The target is a PTS EIIA type-2 domain-containing protein from Lentisphaerota, possibly just one domain of it: MFLYEIFSAGRIKLHVEAEEKDEVFDELITRLVGTDHAGRKDEFIKIIRERENIISTGFKDGIAIPHGRIDDLDGVVGVLGISDKGIEYGSLDNNPARIIFMFLSSKSRQDEHLAVLKRISRISDNADFRKDILLAKTPQSANKILKEYENKLF

The starting design is a 92-residue minibinder: EDEDEDEDEDDFVILILDIIILMPLFRPDRRDDEGTIEAMIEKALGNLGKVPSPEVGRELIKLIREHEDDFSSEEVRSMIRVVRRLFKLDDQ

Computed backbone of the complex, before any changes:
Amino acid sequence: MFLYEIFSAGRIKLHVEAEEKDEVFDELITRLVGTDHAGRKDEFIKIIRERENIISTGFKDGIAIPHGRIDDLDGVVGVLGISDKGIEYGSLDNNPARIIFMFLSSKSRQDEHLAVLKRISRISDNADFRKDILLAKTPQSANKILKEYENKLF
Amino acid sequence: EDEDEDEDEDDFVILILDIIILMPLFRPDRRDDEGTIEAMIEKALGNLGKVPSPEVGRELIKLIREHEDDFSSEEVRSMIRVVRRLFKLDDQ
């Protein structure tokens, strides 16, 4: 499964307004559930918070990857959030989070979960990707940037 | 006796693999990336009230090798070294 398909333009929110970790989960959850999973908002956010509470997914260079595995999901659902000002996330290097890859995967598809996580890690480690995605002006251009870098790196 | 829940161990194994996958790729050139990964796994174990076991370590190595085509040879070696150290494995 490709990141640019999981994080389609309708799954990208630019100019995230949240200032701290719990606010970003609340802000992004509507786009994560979409119409297909609208009745599962509280369940989805609970799973993400439970995983985050074990050990934070706020990494270096402004990257956060809040995620979880859930029952009764077919495939992967995700949302990409971009914060201009940064989010107080408790990240490893104490920098604010600016690029938030939030996703849920099926508990029954461990190979798919690991593959998505690995792709996010690899693309996020690329400094040119981080620079370009932060400057994206529209969700469509952000999705195109994802596609270009994913095709280059994999 | 109460440690016969293999399904909970599978979820735990996947969580530890999460941590391993996420860390080396951000700072591949840092000298102590393995030490950082070990500290994060130890923190996660503490938060879960879990103690590392050789059986979990062997399952982790199996999963790393099943996905080894997705990593460089050095990344795979580093992952396996961290798992062997932390989960108290003798070289088999």

The site on the target combines nonpolar side chains (Ile54, Ile55, Phe59, Leu114, Leu117) with histidines (His67, His113) and positive charges (Arg51, Arg69, Lys118, Arg122). The binder meets it mainly through helix 1. Every structure and binding outcome here is computed, and none is measured. Each round makes substitutions in the best binder so far, the incumbent, and compares the result with it.

## Round 1

Q: What does I14F+L25Y do to predicted affinity?

A: It raises it, and both substitutions carry forward. On helix 1, Phe14 keeps isoleucine's contacts with target Arg69 and Gln110 and also reaches His113 and Leu114. Tyr25, on the same helix, adds target Arg122 to leucine's contact with Ser121. The rings may help by covering more surface, though neither can be credited alone.

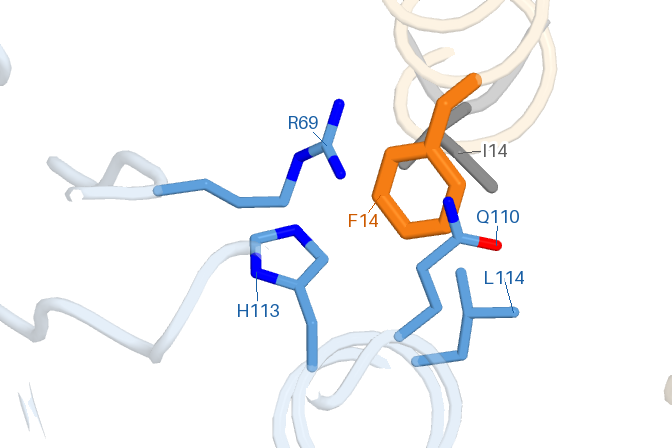
I14F, with the old side chain in gray, the new one in orange, and target Arg69, Gln110, His113 and Leu114 in blue. Dashes in these pictures mark polar contacts in a single prediction; a bond that most other predictions lack is treated as absent in the text.

## Round 2

Q: Is P28L+H67R expected to be enhancing, neutral or detrimental?

A: Neutral, so the incumbent stays. In the binder's helix 3, Arg67 keeps histidine's contact with target Leu114 and gains a salt bridge to Asp111. In the loop after helix 1, Leu28 loses proline's contact with target Lys60. Gains and losses may cancel.

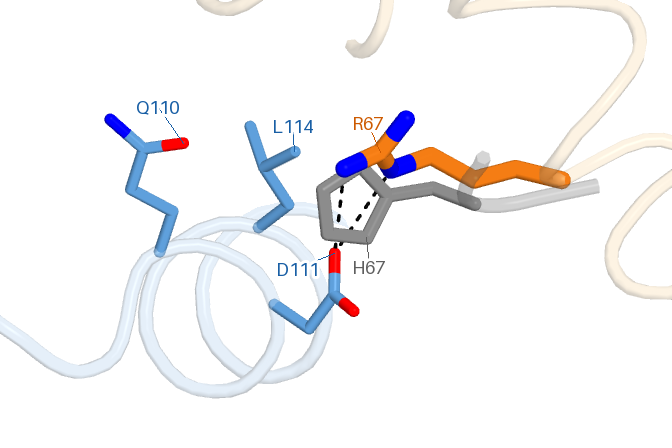
H67R beside target Gln110, Asp111 and Leu114.

## Round 3

Q: What is the expected binding outcome of L17D+I19N?

A: Greatly diminished binding. In the incumbent, helix 1 rests Leu17 against target Leu114 and Ile19 against target Ile55. The variant cannot be placed reliably, plausibly because polar groups are costly to bury against these greasy partners.

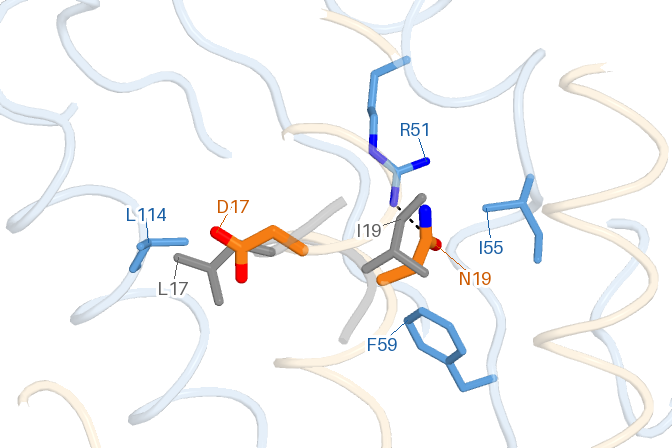
L17D and I19N with target Arg51, Ile55, Phe59 and Leu114.

## Round 4

Q: Does F26Y+E75F give better predicted affinity than the incumbent has?

A: No, poorer. The binder's loop residue Phe26 lies against target Phe59, Lys60, Ile63 and Ile65. Tyr26 keeps only Phe59 of these, instead touching Leu92 and hydrogen-bonding to the backbone of Ser56. On helix 4, Phe75 gives up glutamate's salt bridge to target Lys118. Either change could be responsible.

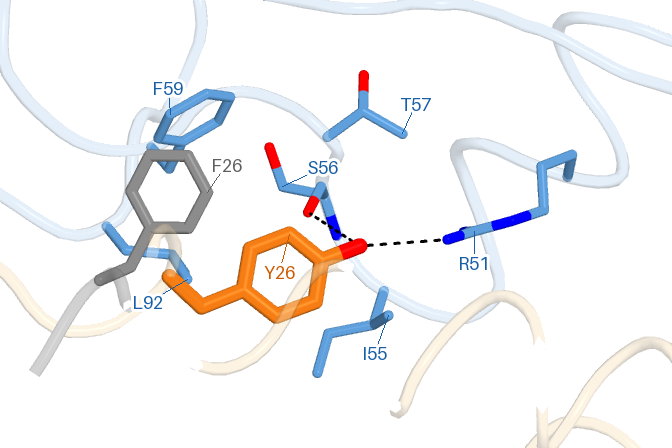
F26Y, with the old binder laid onto the new pose, near target Ser56, Phe59 and Leu92.

## Round 5

Q: How does predicted affinity respond to L63I+F71V?

A: It falls. Leu63 in helix 3 only grazes target Gln110, and Ile63 has no lasting contact. In the following loop, Phe71 leans on target Lys118, which the smaller valine just brushes. Binder Leu17 and His67 also lose target Leu114, suggesting that nearby packing loosens.

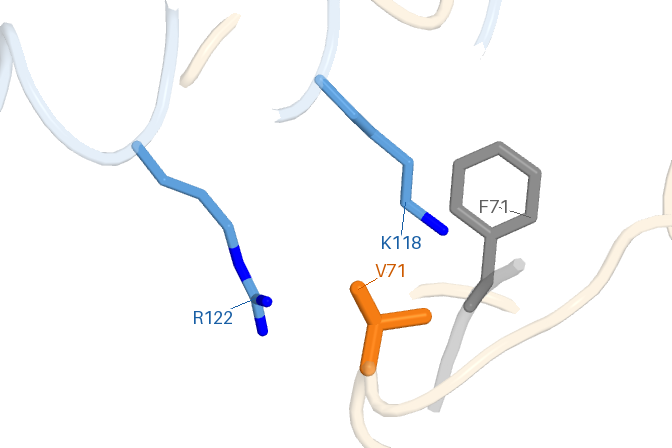
F71V near target Lys118 and Arg122.

## Round 6

Q: Should we expect F14Y+S72R to help, hurt or do neither?

A: To hurt. Tyr14 loses the phenylalanine's contact with target His113. The binder's loop residue Ser72 has no regular partner, and arginine there brings positive charge close to target Arg122. Repulsion may add to the cost of the lost contact.

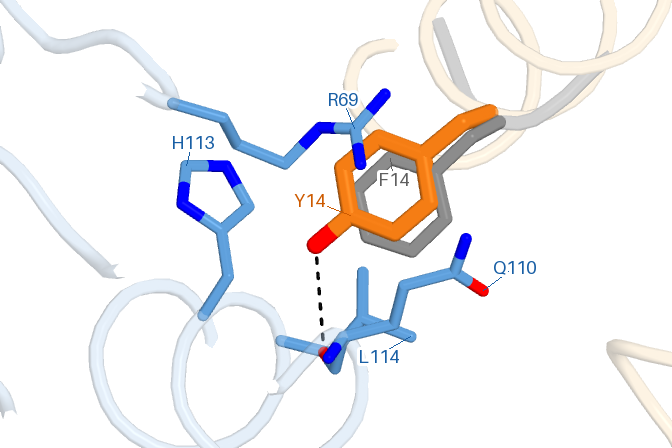
F14Y among target Arg69, Gln110, His113 and Leu114.

## Round 7

Q: What binding outcome is predicted for L17I+D18L?

A: Far weaker binding, with no dependable placement on the target. The incumbent's Asp18, on helix 1, forms a salt bridge with target Arg51 and hydrogen bonds with His67 and His113. Leucine can do neither. Isoleucine's different branching at 17 may also fit target Leu114 less well.

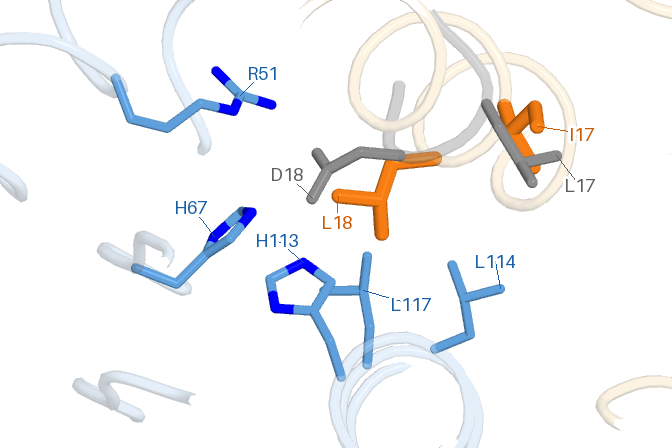
L17I and D18L, laid onto the earlier design's pose, with target Arg51, His67, His113, Leu114 and Leu117.

## Round 8

Q: Does I21V+Y25R beat the incumbent on predicted affinity?

A: No, it is about equal and is not kept. On helix 1, Val21 retains isoleucine's contact with target Lys118 and trades Leu114 for Leu117. Arg25 lets go of target Ser121 and Arg122, so the tyrosine's contacts seem dispensable in this pairing.

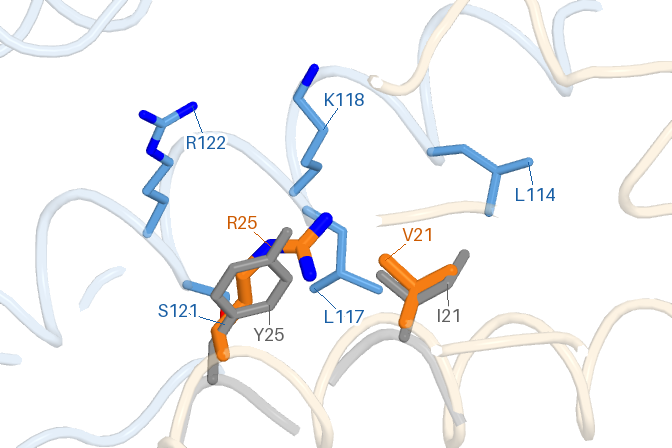
I21V and Y25R with target Leu114, Leu117, Lys118, Ser121 and Arg122.

## Round 9

Q: What does F14A+D70Q do to modelled affinity?

A: It leaves it about the same, and the incumbent stands. Ala14 loses most of the ring's contacts, only skimming target Arg69 and Gln110. Gln70 in helix 3 keeps aspartate's backbone hydrogen bond to target Lys118. Binder Asp18 switches its salt bridge from target Arg51 to Arg69. The contacts do not explain why losing the ring costs so little.

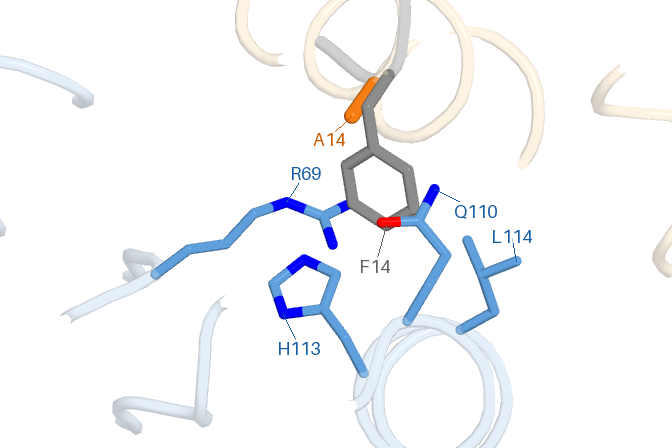
F14A beside target Arg69, Gln110, His113 and Leu114.

## Round 10

Q: How would you classify the predicted effect of D18Y+F26L?

A: Strongly detrimental. Tyr18 touches target Arg51, Thr57, Phe59, His67 and Leu117, but aspartate's salt bridge and hydrogen bonds vanish. Leu26 retains only target Phe59 from the ring's contacts, and the binder shifts position. Added bulk at 18 appears not to offset these losses.

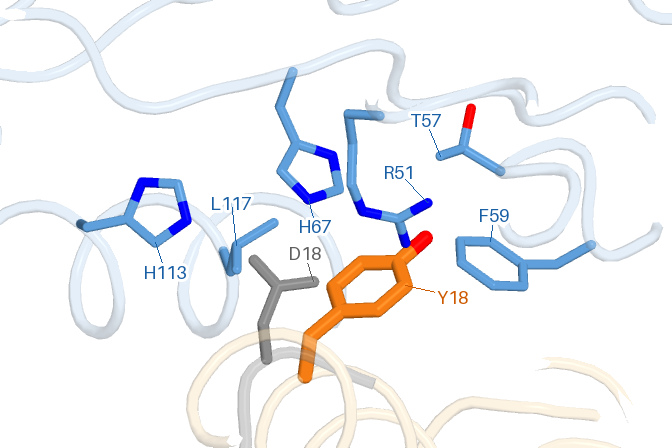
D18Y among target Arg51, Thr57, Phe59, His67, His113 and Leu117.

## Round 11

Q: What is L17V+R27Q expected to do to binding?

A: Probably diminish it. The shorter Val17 no longer holds target Leu114. Position 27, in the loop after helix 1, only grazes target Lys60 as either arginine or glutamine. That makes position 17 the likelier cause, though it is not tested alone.

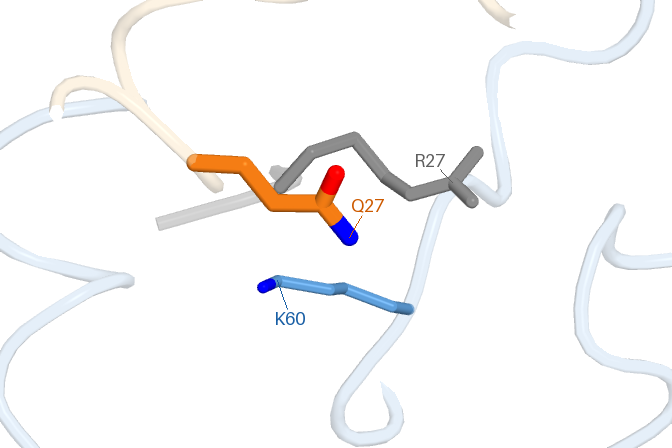
R27Q near target Lys60.

## Round 12

Q: Is L22Q+D70L predicted to bind better than the incumbent?

A: Yes, and it becomes the new incumbent. On helix 1, Gln22 keeps leucine's contacts with target Phe59 and Leu117 and adds a backbone hydrogen bond to Ser121. Leu70 keeps the backbone bond to target Lys118 and gains Leu114, a natural partner for a nonpolar side chain. Binder Pro24, Met40 and Lys43 also gain contacts, so the benefit may be spread out.

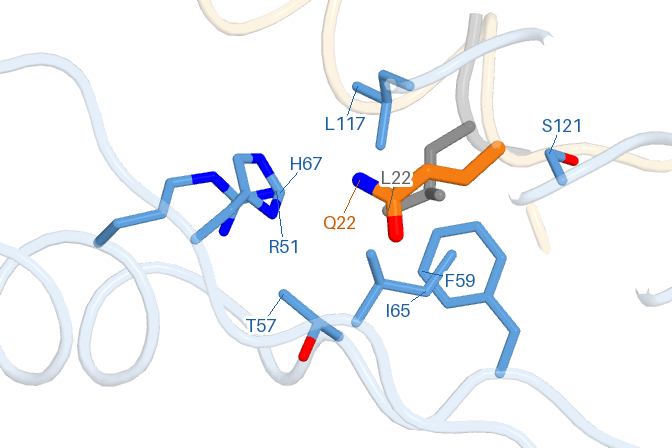
L22Q with target Arg51, Thr57, Phe59, Ile65, His67, Leu117 and Ser121.

## Round 13

Q: Which way does F14Y+E75Q move predicted affinity?

A: Down. Tyr14 keeps the phenylalanine's contacts and adds a hydrogen bond to the backbone of target Gln110. Uncharged Gln75, however, loses glutamate's salt bridges to target Lys118 and Arg122. The missing charge is a plausible cause, consistent with round 4.

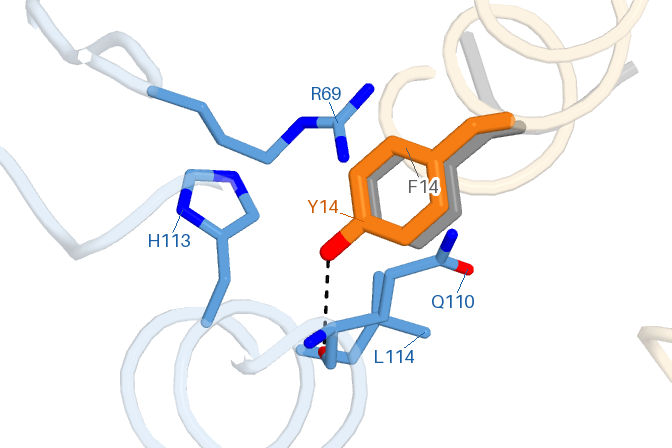
F14Y alongside target Arg69, Gln110, His113 and Leu114.

## Round 14

Q: In the prediction, is M23V+P24L enhancing, neutral or detrimental?

A: Enhancing, and both substitutions are kept. Near the end of helix 1, Val23 settles against target Phe59, which methionine only brushed. Leu24 gives up proline's contact with target Lys60, but removing a proline may let the helix sit differently. Binder Gln22 now hydrogen-bonds to the backbone of target Thr57 and touches Ile65, leaving Leu117 and Ser121.

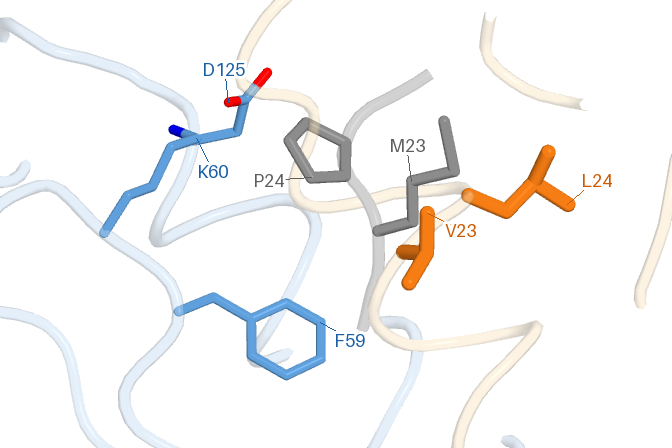
M23V and P24L with target Phe59, Lys60 and Asp125.

## Round 15

Q: What outcome should we expect from D18S+A44W?

A: Probably weaker binding. Serine is polar but short and uncharged, and it loses aspartate's bonds to target Arg51, His67 and His113. On helix 2, Ala44 is in faint contact with target Ile54 and Ile55, and tryptophan finds no lasting partner to compensate.

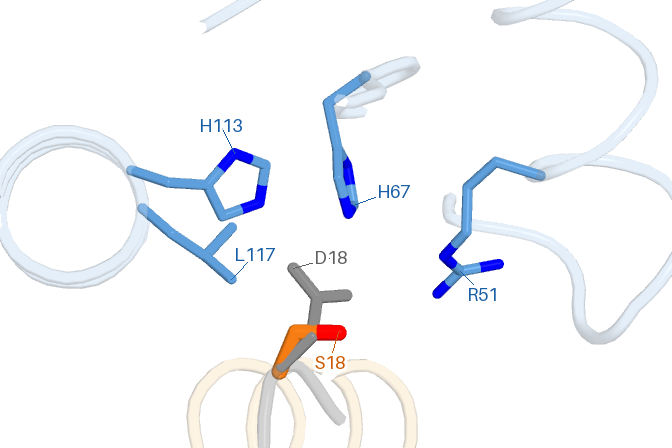
D18S near target Arg51, His67, His113 and Leu117.

## Round 16

Q: Does F14Y+Y25E improve on the incumbent's predicted affinity?

A: No, it is poorer. Glu25 gains a salt bridge to target Lys118 and hydrogen bonds to Ser121, while losing Arg122. Tyr14 hydrogen-bonds to target Gln110 but leaves His113 and Leu114. Binder Leu15, Asp18 and Ile21 lose contacts too, so the new polar bonds may not repay the lost packing.

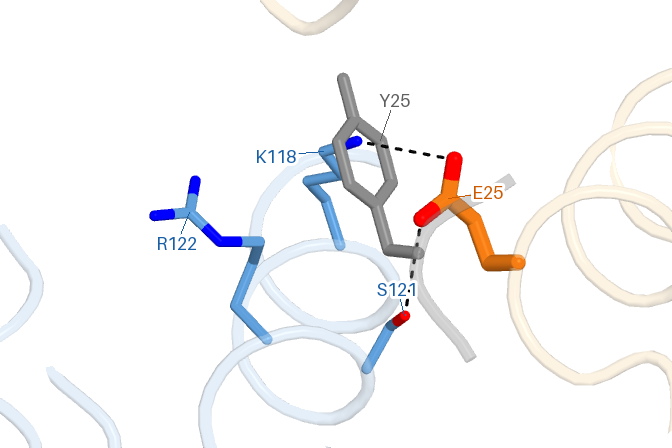
Y25E beside target Lys118, Ser121 and Arg122.

## Round 17

Q: What happens to computed affinity with Q22W+K43W?

A: It drops. Trp22 touches target Thr57, Phe59 and Ile65 but loses glutamine's hydrogen bond to the Thr57 backbone. On helix 2, Trp43 meets target Ile55 just as lysine does. Binder Val23 loses target Phe59 and Pro28 loses Lys60, hinting at crowding.

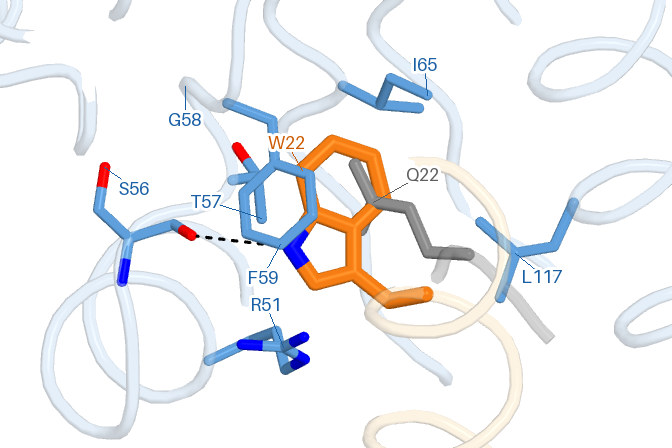
Q22W with target Arg51, Thr57, Phe59, Ile65 and Leu117.

## Round 18

Q: How does the predicted effect of D11Y+I19W classify?

A: As strongly detrimental. On helix 1, Tyr11 exchanges aspartate's salt bridges to target Arg69 and Lys107 for contact with Ile54. Trp19 spreads beyond target Ile55 to Arg51, Phe59 and Leu92, while binder Gln22 loses its hydrogen bond to Thr57. Lost charge pairing and excess bulk could both contribute.

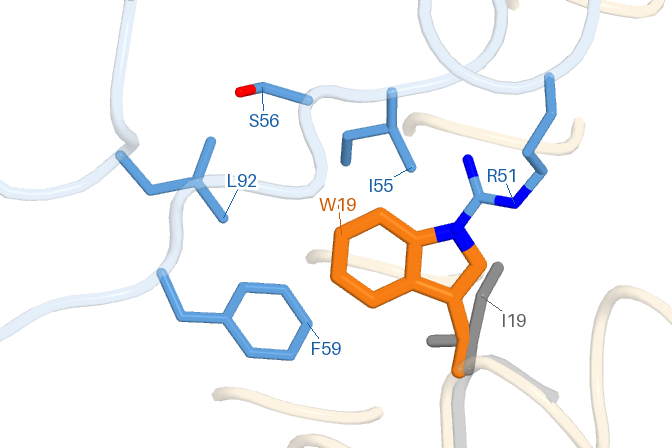
I19W among target Arg51, Ile55, Ser56, Phe59 and Leu92.

## What the target wants

The best design comes from round 14 and carries I14F+L22Q+M23V+P24L+L25Y+D70L. It has a confidently modelled interface and is predicted to bind far better than the start: EDEDEDEDEDDFVFLILDIIIQVLYFRPDRRDDEGTIEAMIEKALGNLGKVPSPEVGRELIKLIREHEDLFSSEEVRSMIRVVRRLFKLDDQ

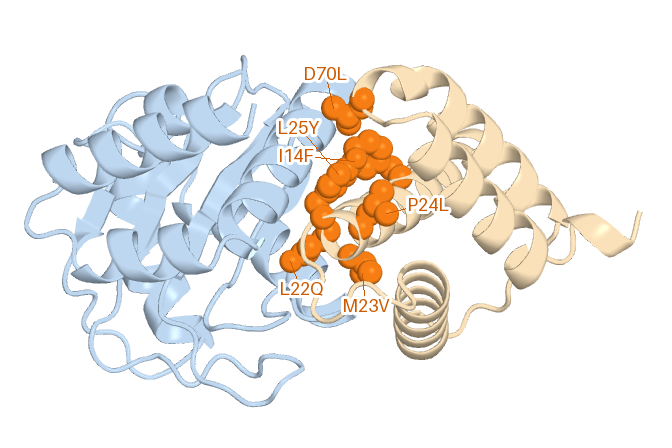
The final complex, with the target pale blue, the binder pale orange, and side chains that differ from the start as orange spheres.

Substitutions always come in pairs here, so lessons about single positions are inferences. The predictions favor a binder whose helix 1 combines acidic anchors with closely fitted nonpolar side chains. Asp18 is the best-supported anchor, facing target Arg51, His67 and His113, and every variant replacing it fares worse. Asp11 pairs with target Arg69 and Lys107. Glu75 also seems worth keeping, although its salt bridges are absent from the final model.

For packing, the predictions favor binder Leu17 and Leu70 against target Leu114, Ile19 against Ile55, and Val23 and Phe26 against Phe59. Glutamine suits position 22, where it can reach the target's backbone. Phe14 and Tyr25 arrive in an improving pair, but each can be replaced in some pairing with little change.

The predictions argue against polar residues at 17 and 19, isoleucine or valine at 17, tyrosine at 14, and positive charge at 72 near target Arg122. They also discourage tryptophan at 19, 22, 43 and 44, and trading an acidic anchor for a larger ring.